User: What are the target and the starting design, and how do they fit together?

Model: The target is an Apple domain-containing protein from stony corals (Scleractinia), possibly just one domain of it, and the binder is a 122-residue nanobody.

Target sequence: MSYFQNILFIADNCRILQFLDAKDGSALEKHVIRTIALNSEHSCRVQCYLENACVSYNFGKRVAGDEVCELNNSTDIQHPDDLKPRVNFIYRGAEKKDLIGEKV

Starting nanobody: QVQLQESGGGLVQAGDSLRLSCTTSGSLSSYSVMGWFRQAPGEEREFGASIFSNGGTDYADSVKGRFTISRDNAKNTVYLQMNSLKAEDTAVYYCAALEWGRDATEAGYTYWGQGTQVTVSS

Predicted starting complex, target first:
Amino acid sequence: MSYFQNILFIADNCRILQFLDAKDGSALEKHVIRTIALNSEHSCRVQCYLENACVSYNFGKRVAGDEVCELNNSTDIQHPDDLKPRVNFIYRGAEKKDLIGEKV
Amino acid sequence: QVQLQESGGGLVQAGDSLRLSCTTSGSLSSYSVMGWFRQAPGEEREFGASIFSNGGTDYADSVKGRFTISRDNAKNTVYLQMNSLKAEDTAVYYCAALEWGRDATEAGYTYWGQGTQVTVSS
């Protein structure tokens, strides 16, 4: 029995992401769900982790000098043709992980 | 008013281990992520390790495999176990926490400790 139909927010934090090695000079196109002006890759990775639909990101500096974080809802595994060269960017995909040894 | 208090810093030799602690005045569940950053003399503050509220962890490449972040929810404490320390690990280490609903867009995280000095002699 569900005490709170609105409490589905708790389930939104069930996932653990493990980010993979960066692919330099690359970005996944066509799957961006959020674009954020951020000044470090770490901040971009935090935002992806906290954004429920995010499973990869593009981070880099545009020609105009702005650093941007693009959160993607797909990966290069699911859409390999959408991973394109992009100067001054990196791409990182993520895998979902089980919390082995973290169970109460 | 949130307070973060680091402890465990000191002077050690290369190859030694240290464990840093960061105790908060509130429950760890109040934060979406907590982490450790470090700043060497004359350098910008850099990310070291983070632990999310659901237990997921993340590490900078320079410390992966040597440092381990962990937590004890009952003690409202986050730890950084630092093994195989090198001279380049010398820095002030800062504990930081991000409040739920905040982006990590400005100074990184919402709350910061005063920092603890770690010095690794060669």

Every structure and outcome here is a computational prediction, judged at the interface and not measured. Numbering runs sequentially along each chain, without an antibody scheme.

The nanobody sits against a target helix running from about His42 to Leu50. Its framework residues Phe37 and Phe47 rest on target His42, while CDR1 reaches Leu50. CDR2 covers the target's Val46, Tyr49 and Leu50 and forms a salt bridge with its Arg45. CDR3 meets the same helix and nearby target residues, including Arg34 and Leu38.

User: What happens with p.Val33Pro/p.Asn54Gly in the nanobody?

Model: Val33 grazes target Val46, while Asn54 hydrogen-bonds to target Tyr49 and the backbone of Asn13 and Arg15. Predicted affinity falls sharply, and no reliable pose emerges. Glycine cannot make those side-chain bonds, and proline may distort CDR1.

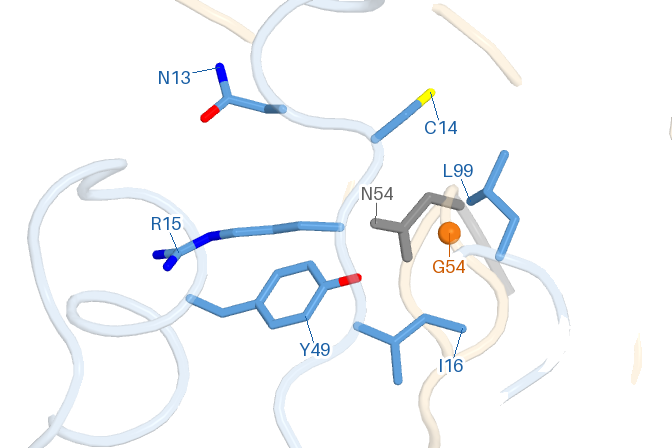
The p.Asn54Gly site near target Asn13, Arg15 and Tyr49, with the old side chain in gray, the new in orange and the target in blue. The close-ups each come from a single predicted structure, whose polar contacts are dashed; the text follows the consensus of the predictions, so the two can differ.

User: And p.Gly55Tyr/p.Tyr109His?

Model: Gly55 has no lasting contact, and Tyr109 hydrogen-bonds to target His42. The predicted effect is strongly negative, leaving the placement uncertain. Histidine may be too short to preserve that bond, or tyrosine may strain CDR2.

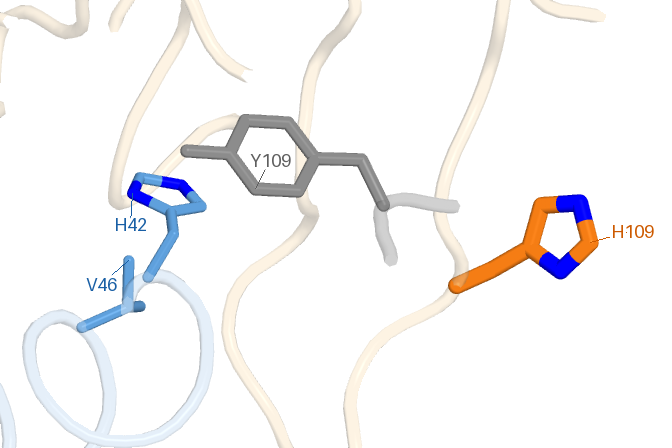
The p.Tyr109His swap beside target His42 and Val46.

User: How does p.Ser32Val/p.Gly55Ser fare?

Model: Ser32 lies against target Leu50, and Gly55 is free of steady contacts. Computed binding goes down. Val32 still meets Leu50 and Ser55 adds nothing, but the nanobody shifts, losing Phe52's contact with target Leu50, Asn54's bond to target Asn13 and Asp103's salt bridge. Either swap might alter its loop's shape.

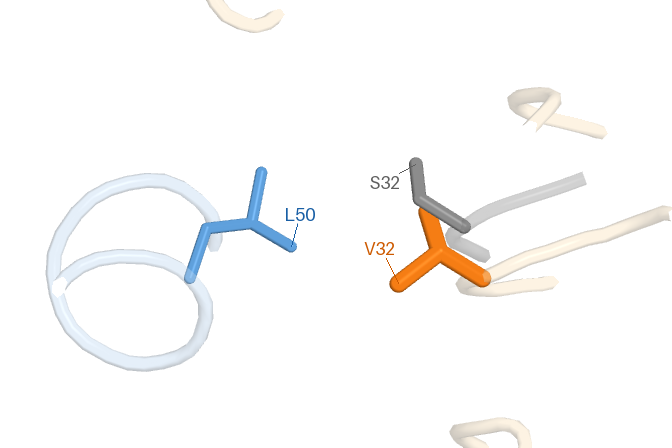
The p.Ser32Val swap next to target Leu50.

User: What about p.Trp100Ser/p.Asp103Met?

Model: Trp100 leans on target Asn13, while Asp103 pairs with target Arg34 and touches Gln47. Predicted affinity increases, making this mutant the current lead. Ser100 has no steady partner, and Met103 nestles against target Ile36 and Gln47. Nonpolar packing may be worth more here than the salt bridge, though the two swaps share the credit.

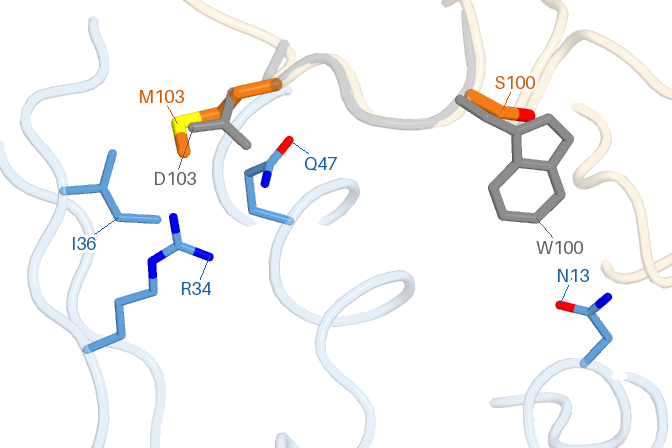
The p.Trp100Ser and p.Asp103Met swaps with target Asn13, Arg34, Ile36 and Gln47.

User: On that background, what does p.Ala104Leu/p.Tyr109Arg do?

Model: Ala104 fits against target Ser43 and Val46, and Tyr109 bonds to and rests on target His42. The pair is computed to be highly unfavorable, with no dependable pose. Leucine may crowd the helix, and arginine lacks tyrosine's ring.

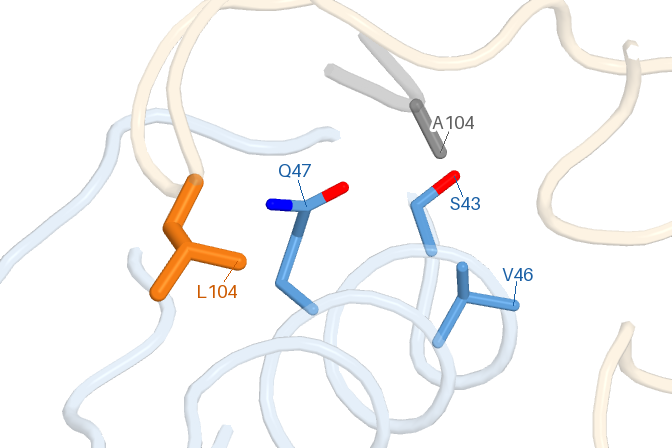
The p.Ala104Leu swap facing target Ser43, Val46 and Gln47.

User: And p.Ser50Leu/p.Tyr109Phe?

Model: Both old residues meet target His42, Ser50 faintly and Tyr109 through packing and a hydrogen bond. Predicted affinity decreases. Leu50 of the nanobody only brushes target Val46, and Phe109 skims His42 and Val46. The missing hydroxyl plausibly matters, although the other swap may contribute.

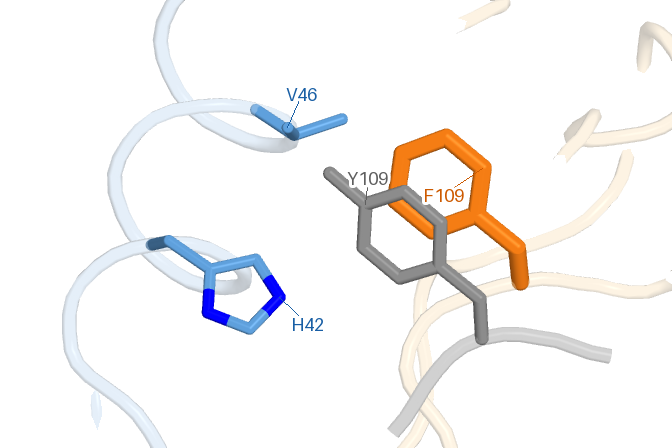
The p.Tyr109Phe swap with target His42 and Val46.

User: What comes of p.Ser32Pro/p.Phe52Asp?

Model: Ser32 touches target Leu50, and Phe52 spans target Val46, Tyr49 and Leu50. Computed binding drops steeply, and the complex has no trustworthy arrangement. Burying a charge on that hydrophobic patch is probably costly, and proline may bend CDR1.

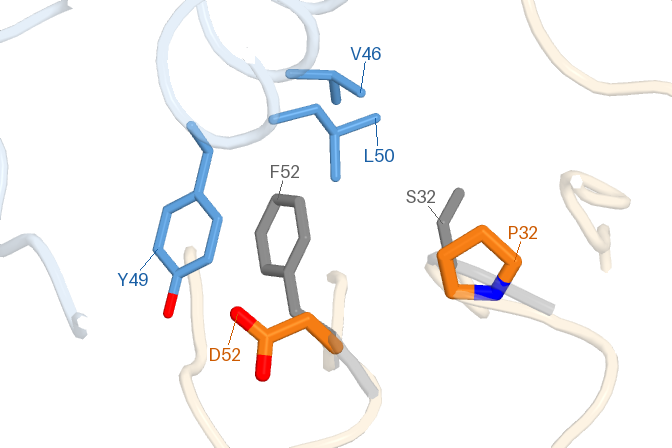
The p.Phe52Asp and p.Ser32Pro swaps by target Val46, Tyr49 and Leu50.

User: How about p.Gly56Asp/p.Ala104Gly?

Model: Gly56 grazes target Ile16 and Tyr49, while Ala104 sits on target Ser43 and Val46. The predicted effect is very negative. The nanobody moves, leaving Asp56 loosely near target residues 17 to 19 and Gly104 near target Gln47 and Leu50. New hydrogen bonds form, but apparently cannot offset lost packing on the target's His42 and Leu50.

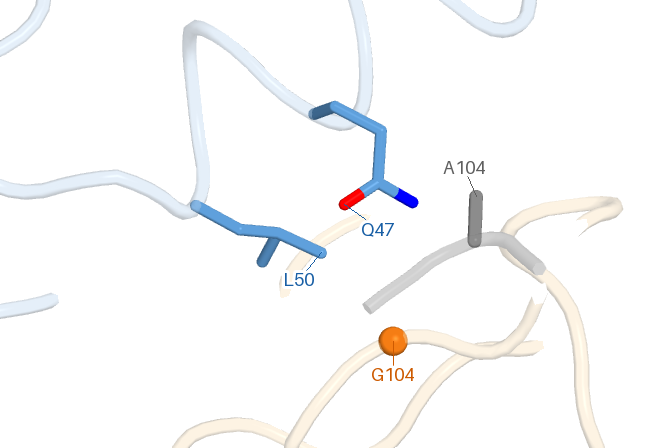
The p.Ala104Gly site with target Gln47 and Leu50.

User: What does p.Asn54Tyr/p.Gly56Trp give?

Model: Asn54 bonds to the target backbone and Tyr49, with Gly56 just reaching target Ile16 and Tyr49. Predicted affinity falls a long way, and no convincing pose remains. Two large rings probably overfill this corner while removing asparagine's bonds.

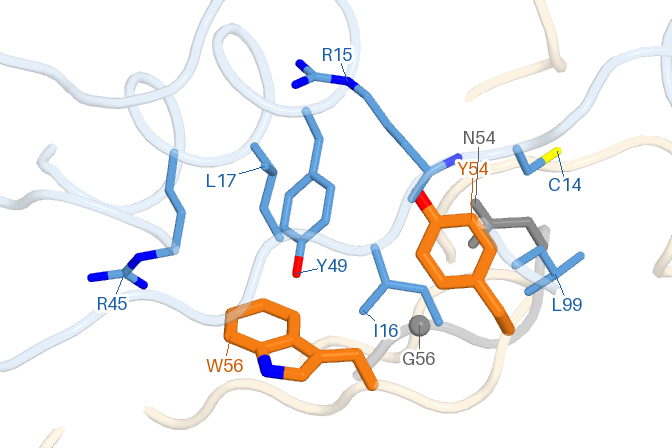
The p.Asn54Tyr and p.Gly56Trp swaps near target Arg15, Ile16 and Tyr49.

User: And p.Arg102Lys/p.Glu106Asn?

Model: Arg102 has no stable partner, and Glu106 lies against target Asn39. Computed binding goes up, so this mutant becomes the current lead. Lys102 lightly touches target Gln47, while Asn106 keeps the Asn39 contact and adds a hydrogen bond to its backbone. The short, neutral amide may suit that loop, though neither swap is seen alone.

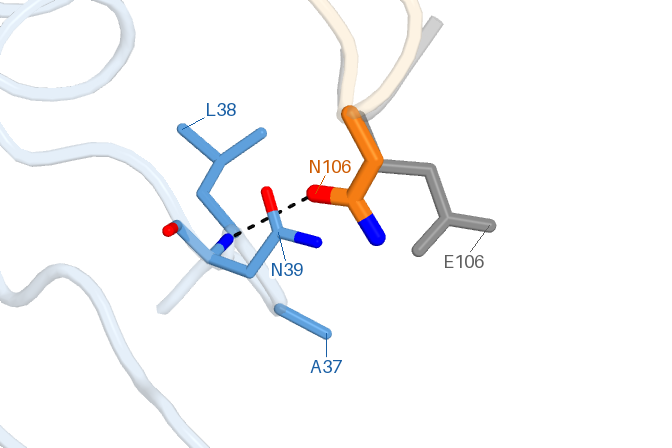
The p.Glu106Asn swap alongside target Ala37, Leu38 and Asn39.

User: From there, what happens with p.Val33Pro/p.Tyr109Ser?

Model: Val33 skims target Val46, while Tyr109 bonds to target His42 and now packs against both residues. The swaps are computed to be very unfavorable, with no clear placement. Serine has a hydroxyl but lacks the reach and ring, and proline again complicates the reading.

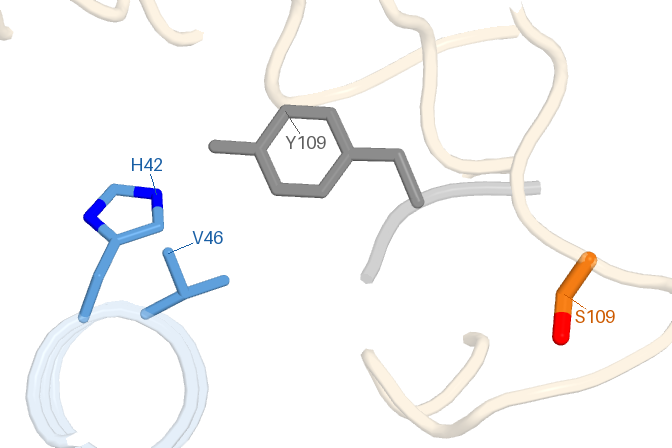
The p.Tyr109Ser swap opposite target His42 and Val46.

User: What about p.Ser50Gly/p.Phe52Asn?

Model: Ser50 hardly meets target His42, whereas Phe52 covers target Val46, Tyr49 and Leu50. Predicted affinity decreases greatly, and the pose is unresolved. Even an uncharged polar residue seems a poor cover for that patch, and glycine could loosen the nanobody's strand.

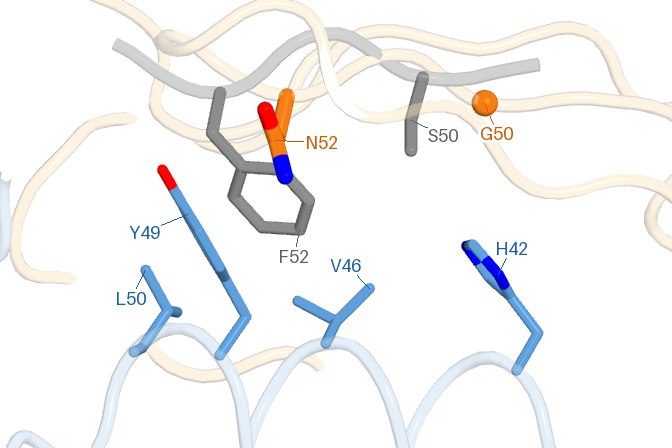
The p.Phe52Asn and p.Ser50Gly swaps with target His42, Val46, Tyr49 and Leu50.

User: How does p.Ser32Phe/p.Ala104Asn do?

Model: Ser32 contacts target Leu50. Ala104 packs against target Ser43 and Val46, its backbone bonding to Gln47. Computed binding goes far down. Phe32 spreads over target Val46, Tyr49 and Leu50, while Asn104 keeps only the backbone bond. The pose shifts and the nanobody's Phe37, Phe52 and Asn54 lose packing, suggesting that added bulk displaces existing contacts.

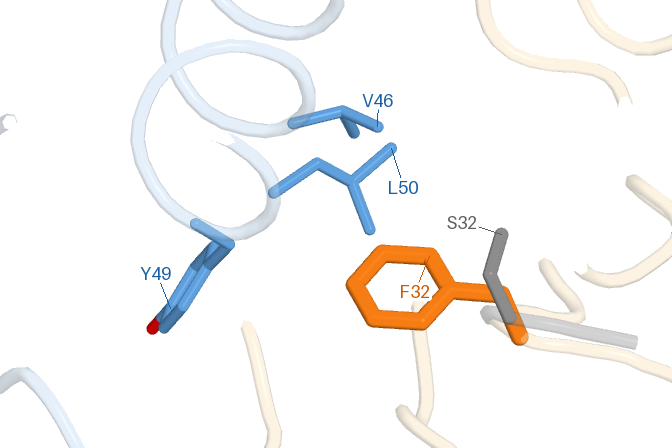
The p.Ser32Phe swap against target Val46, Tyr49 and Leu50.

User: And p.Phe52Tyr/p.Ala104Gly?

Model: Phe52 covers the target's hydrophobic patch, and Ala104 meets target Ser43, Val46 and Gln47. Predicted affinity is about unchanged, and the current lead stays. Tyr52 keeps all three of phenylalanine's partners, so an aromatic ring seems sufficient. Gly104 loses contact, and the shifted pose costs Thr105 and Asn106 their hydrogen bonds, so the contacts don't fully explain the tie.

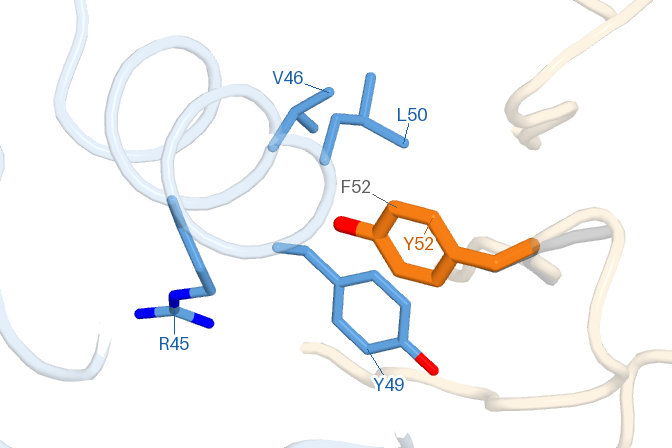
The p.Phe52Tyr swap with target Arg45, Val46, Tyr49 and Leu50.

User: What follows from p.Val33Ile/p.Gly108Glu?

Model: Val33 brushes target Val46, and Gly108 brushes target Ser43. The predicted effect is heavily negative. Ile33 and Glu108 remain marginal contacts, and Met103 gains target Arg34, but Phe52 and Tyr109 come off target Val46 and Ser32 leaves target Leu50. Larger residues here may pry their neighbors off the helix.

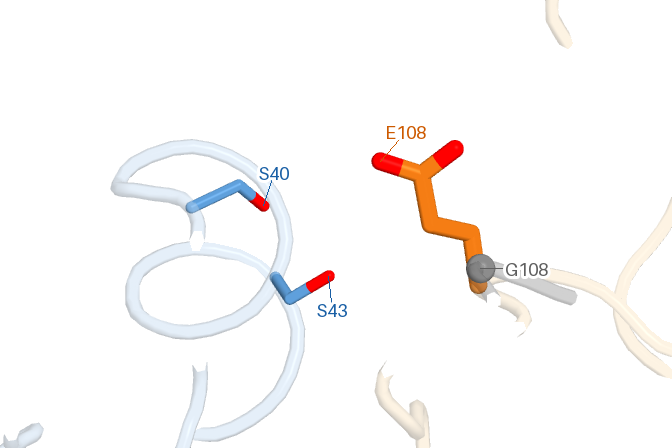
The p.Gly108Glu swap near target Ser40 and Ser43.

User: How about p.Asn54Thr/p.Tyr109Glu?

Model: Asn54 bonds to target Tyr49 and the Arg15 backbone, while Tyr109 holds target His42 and Val46. Predicted affinity falls substantially. Thr54 preserves both hydrogen bonds, though not the packing on Tyr49, and Glu109 finds no steady partner. Losing Tyr109 is the likelier cause.

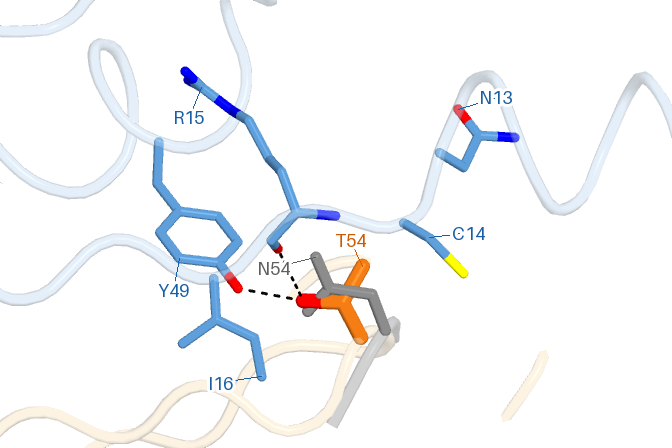
The p.Asn54Thr swap beside target Arg15, Ile16 and Tyr49.

User: And p.Asn106Thr/p.Tyr109Ile?

Model: Asn106 bonds to the backbone of target Asn39, and Tyr109 engages target His42 and Val46. This mutant is computed to be strongly unfavorable. Thr106 still bonds to Asn39, but Ile109 makes no lasting contact, suggesting that hydrophobicity alone cannot replace tyrosine.

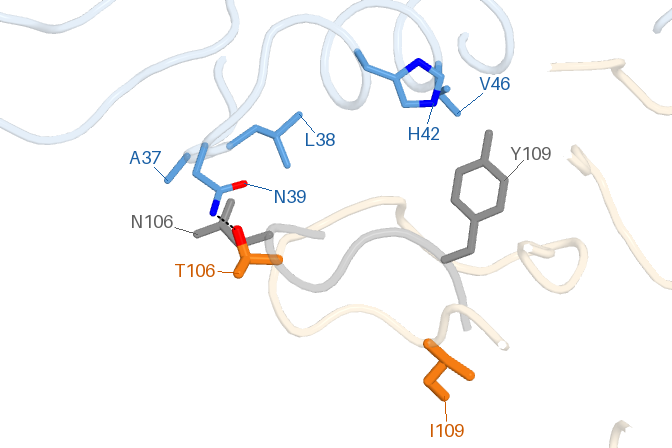
The p.Asn106Thr and p.Tyr109Ile swaps with target Asn39, His42 and Val46.

User: What does p.Met103Asp/p.Asn106Glu do?

Model: Met103 rests on target Ile36 and Gln47, and Asn106 on target Asn39. With both starting residues restored, predicted affinity decreases. Asp103 regains the salt bridge to target Arg34 and bonds to Gln47, and Glu106 bonds to Asn39 through its own backbone. However, packing on target Ile36 disappears and Ala104 leaves target Val46. Neutral residues seem preferable in at least one of these positions.

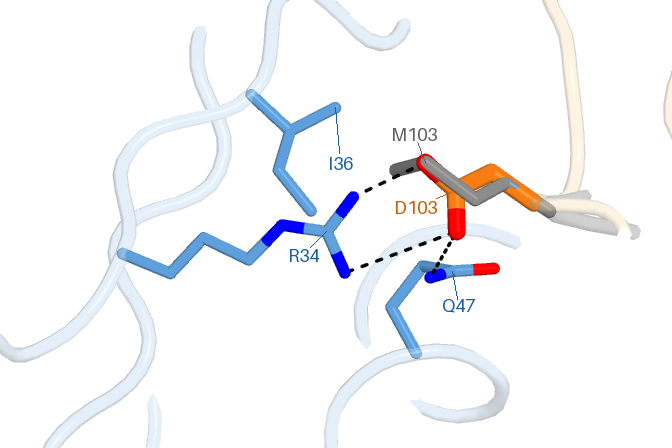
The p.Met103Asp swap with target Arg34, Ile36 and Gln47.

User: And p.Phe52Met/p.Tyr109His?

Model: Phe52 covers target Val46, Tyr49 and Leu50, and Tyr109 holds target His42 and Val46. Computed binding goes down sharply, without a credible pose. Flexible methionine may not replace a flat ring, but histidine at 109 could also account for the loss.

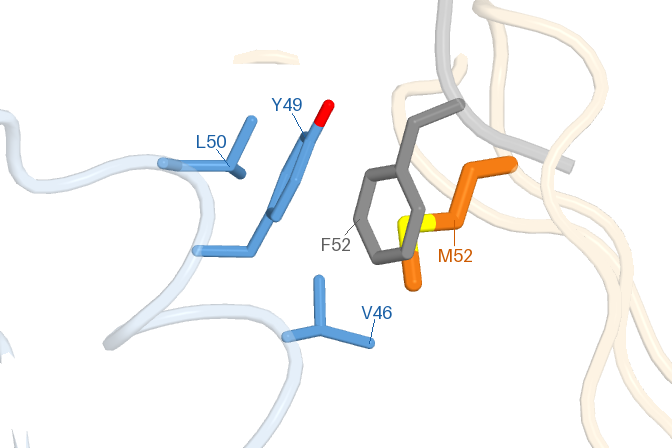
The p.Phe52Met swap facing target Val46, Tyr49 and Leu50.

User: Which design comes out best, and what does this target want?

Model: The best is p.Trp100Ser/p.Arg102Lys/p.Asp103Met/p.Glu106Asn, with all four swaps in CDR3. Its predicted affinity exceeds that of the start, and the modelled interface is moderately confident.

Final nanobody: QVQLQESGGGLVQAGDSLRLSCTTSGSLSSYSVMGWFRQAPGEEREFGASIFSNGGTDYADSVKGRFTISRDNAKNTVYLQMNSLKAEDTAVYYCAALESGKMATNAGYTYWGQGTQVTVSS

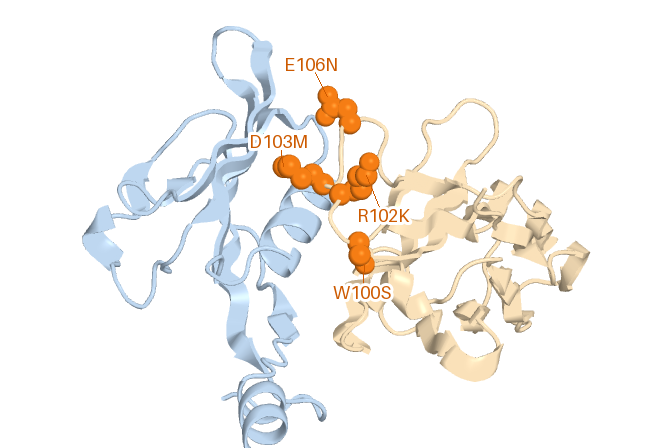
The final complex, with the target pale blue, the nanobody pale orange and the changed side chains as orange spheres.

Since the swaps come in pairs, single-position preferences are inferences. The predictions favor an aromatic ring at nanobody position 52, over target Val46, Tyr49 and Leu50, and tyrosine at 109, against target His42 and Val46. Every mutant that replaces Tyr109 fares worse. Nanobody Phe37 and Phe47 also rest on target His42, and Asp58 pairs with target Arg45, though these three are never varied.

Around that core, the predictions favor a small polar nanobody residue at 54 for target Arg15 and Tyr49, methionine at 103 for target Ile36 and Gln47, and asparagine at 106 for target Asn39. They argue against polar replacements for Phe52, restoring both acids at 103 and 106, proline in CDR1, and extra bulk at the nanobody's small residues 32, 56, 104 and 108.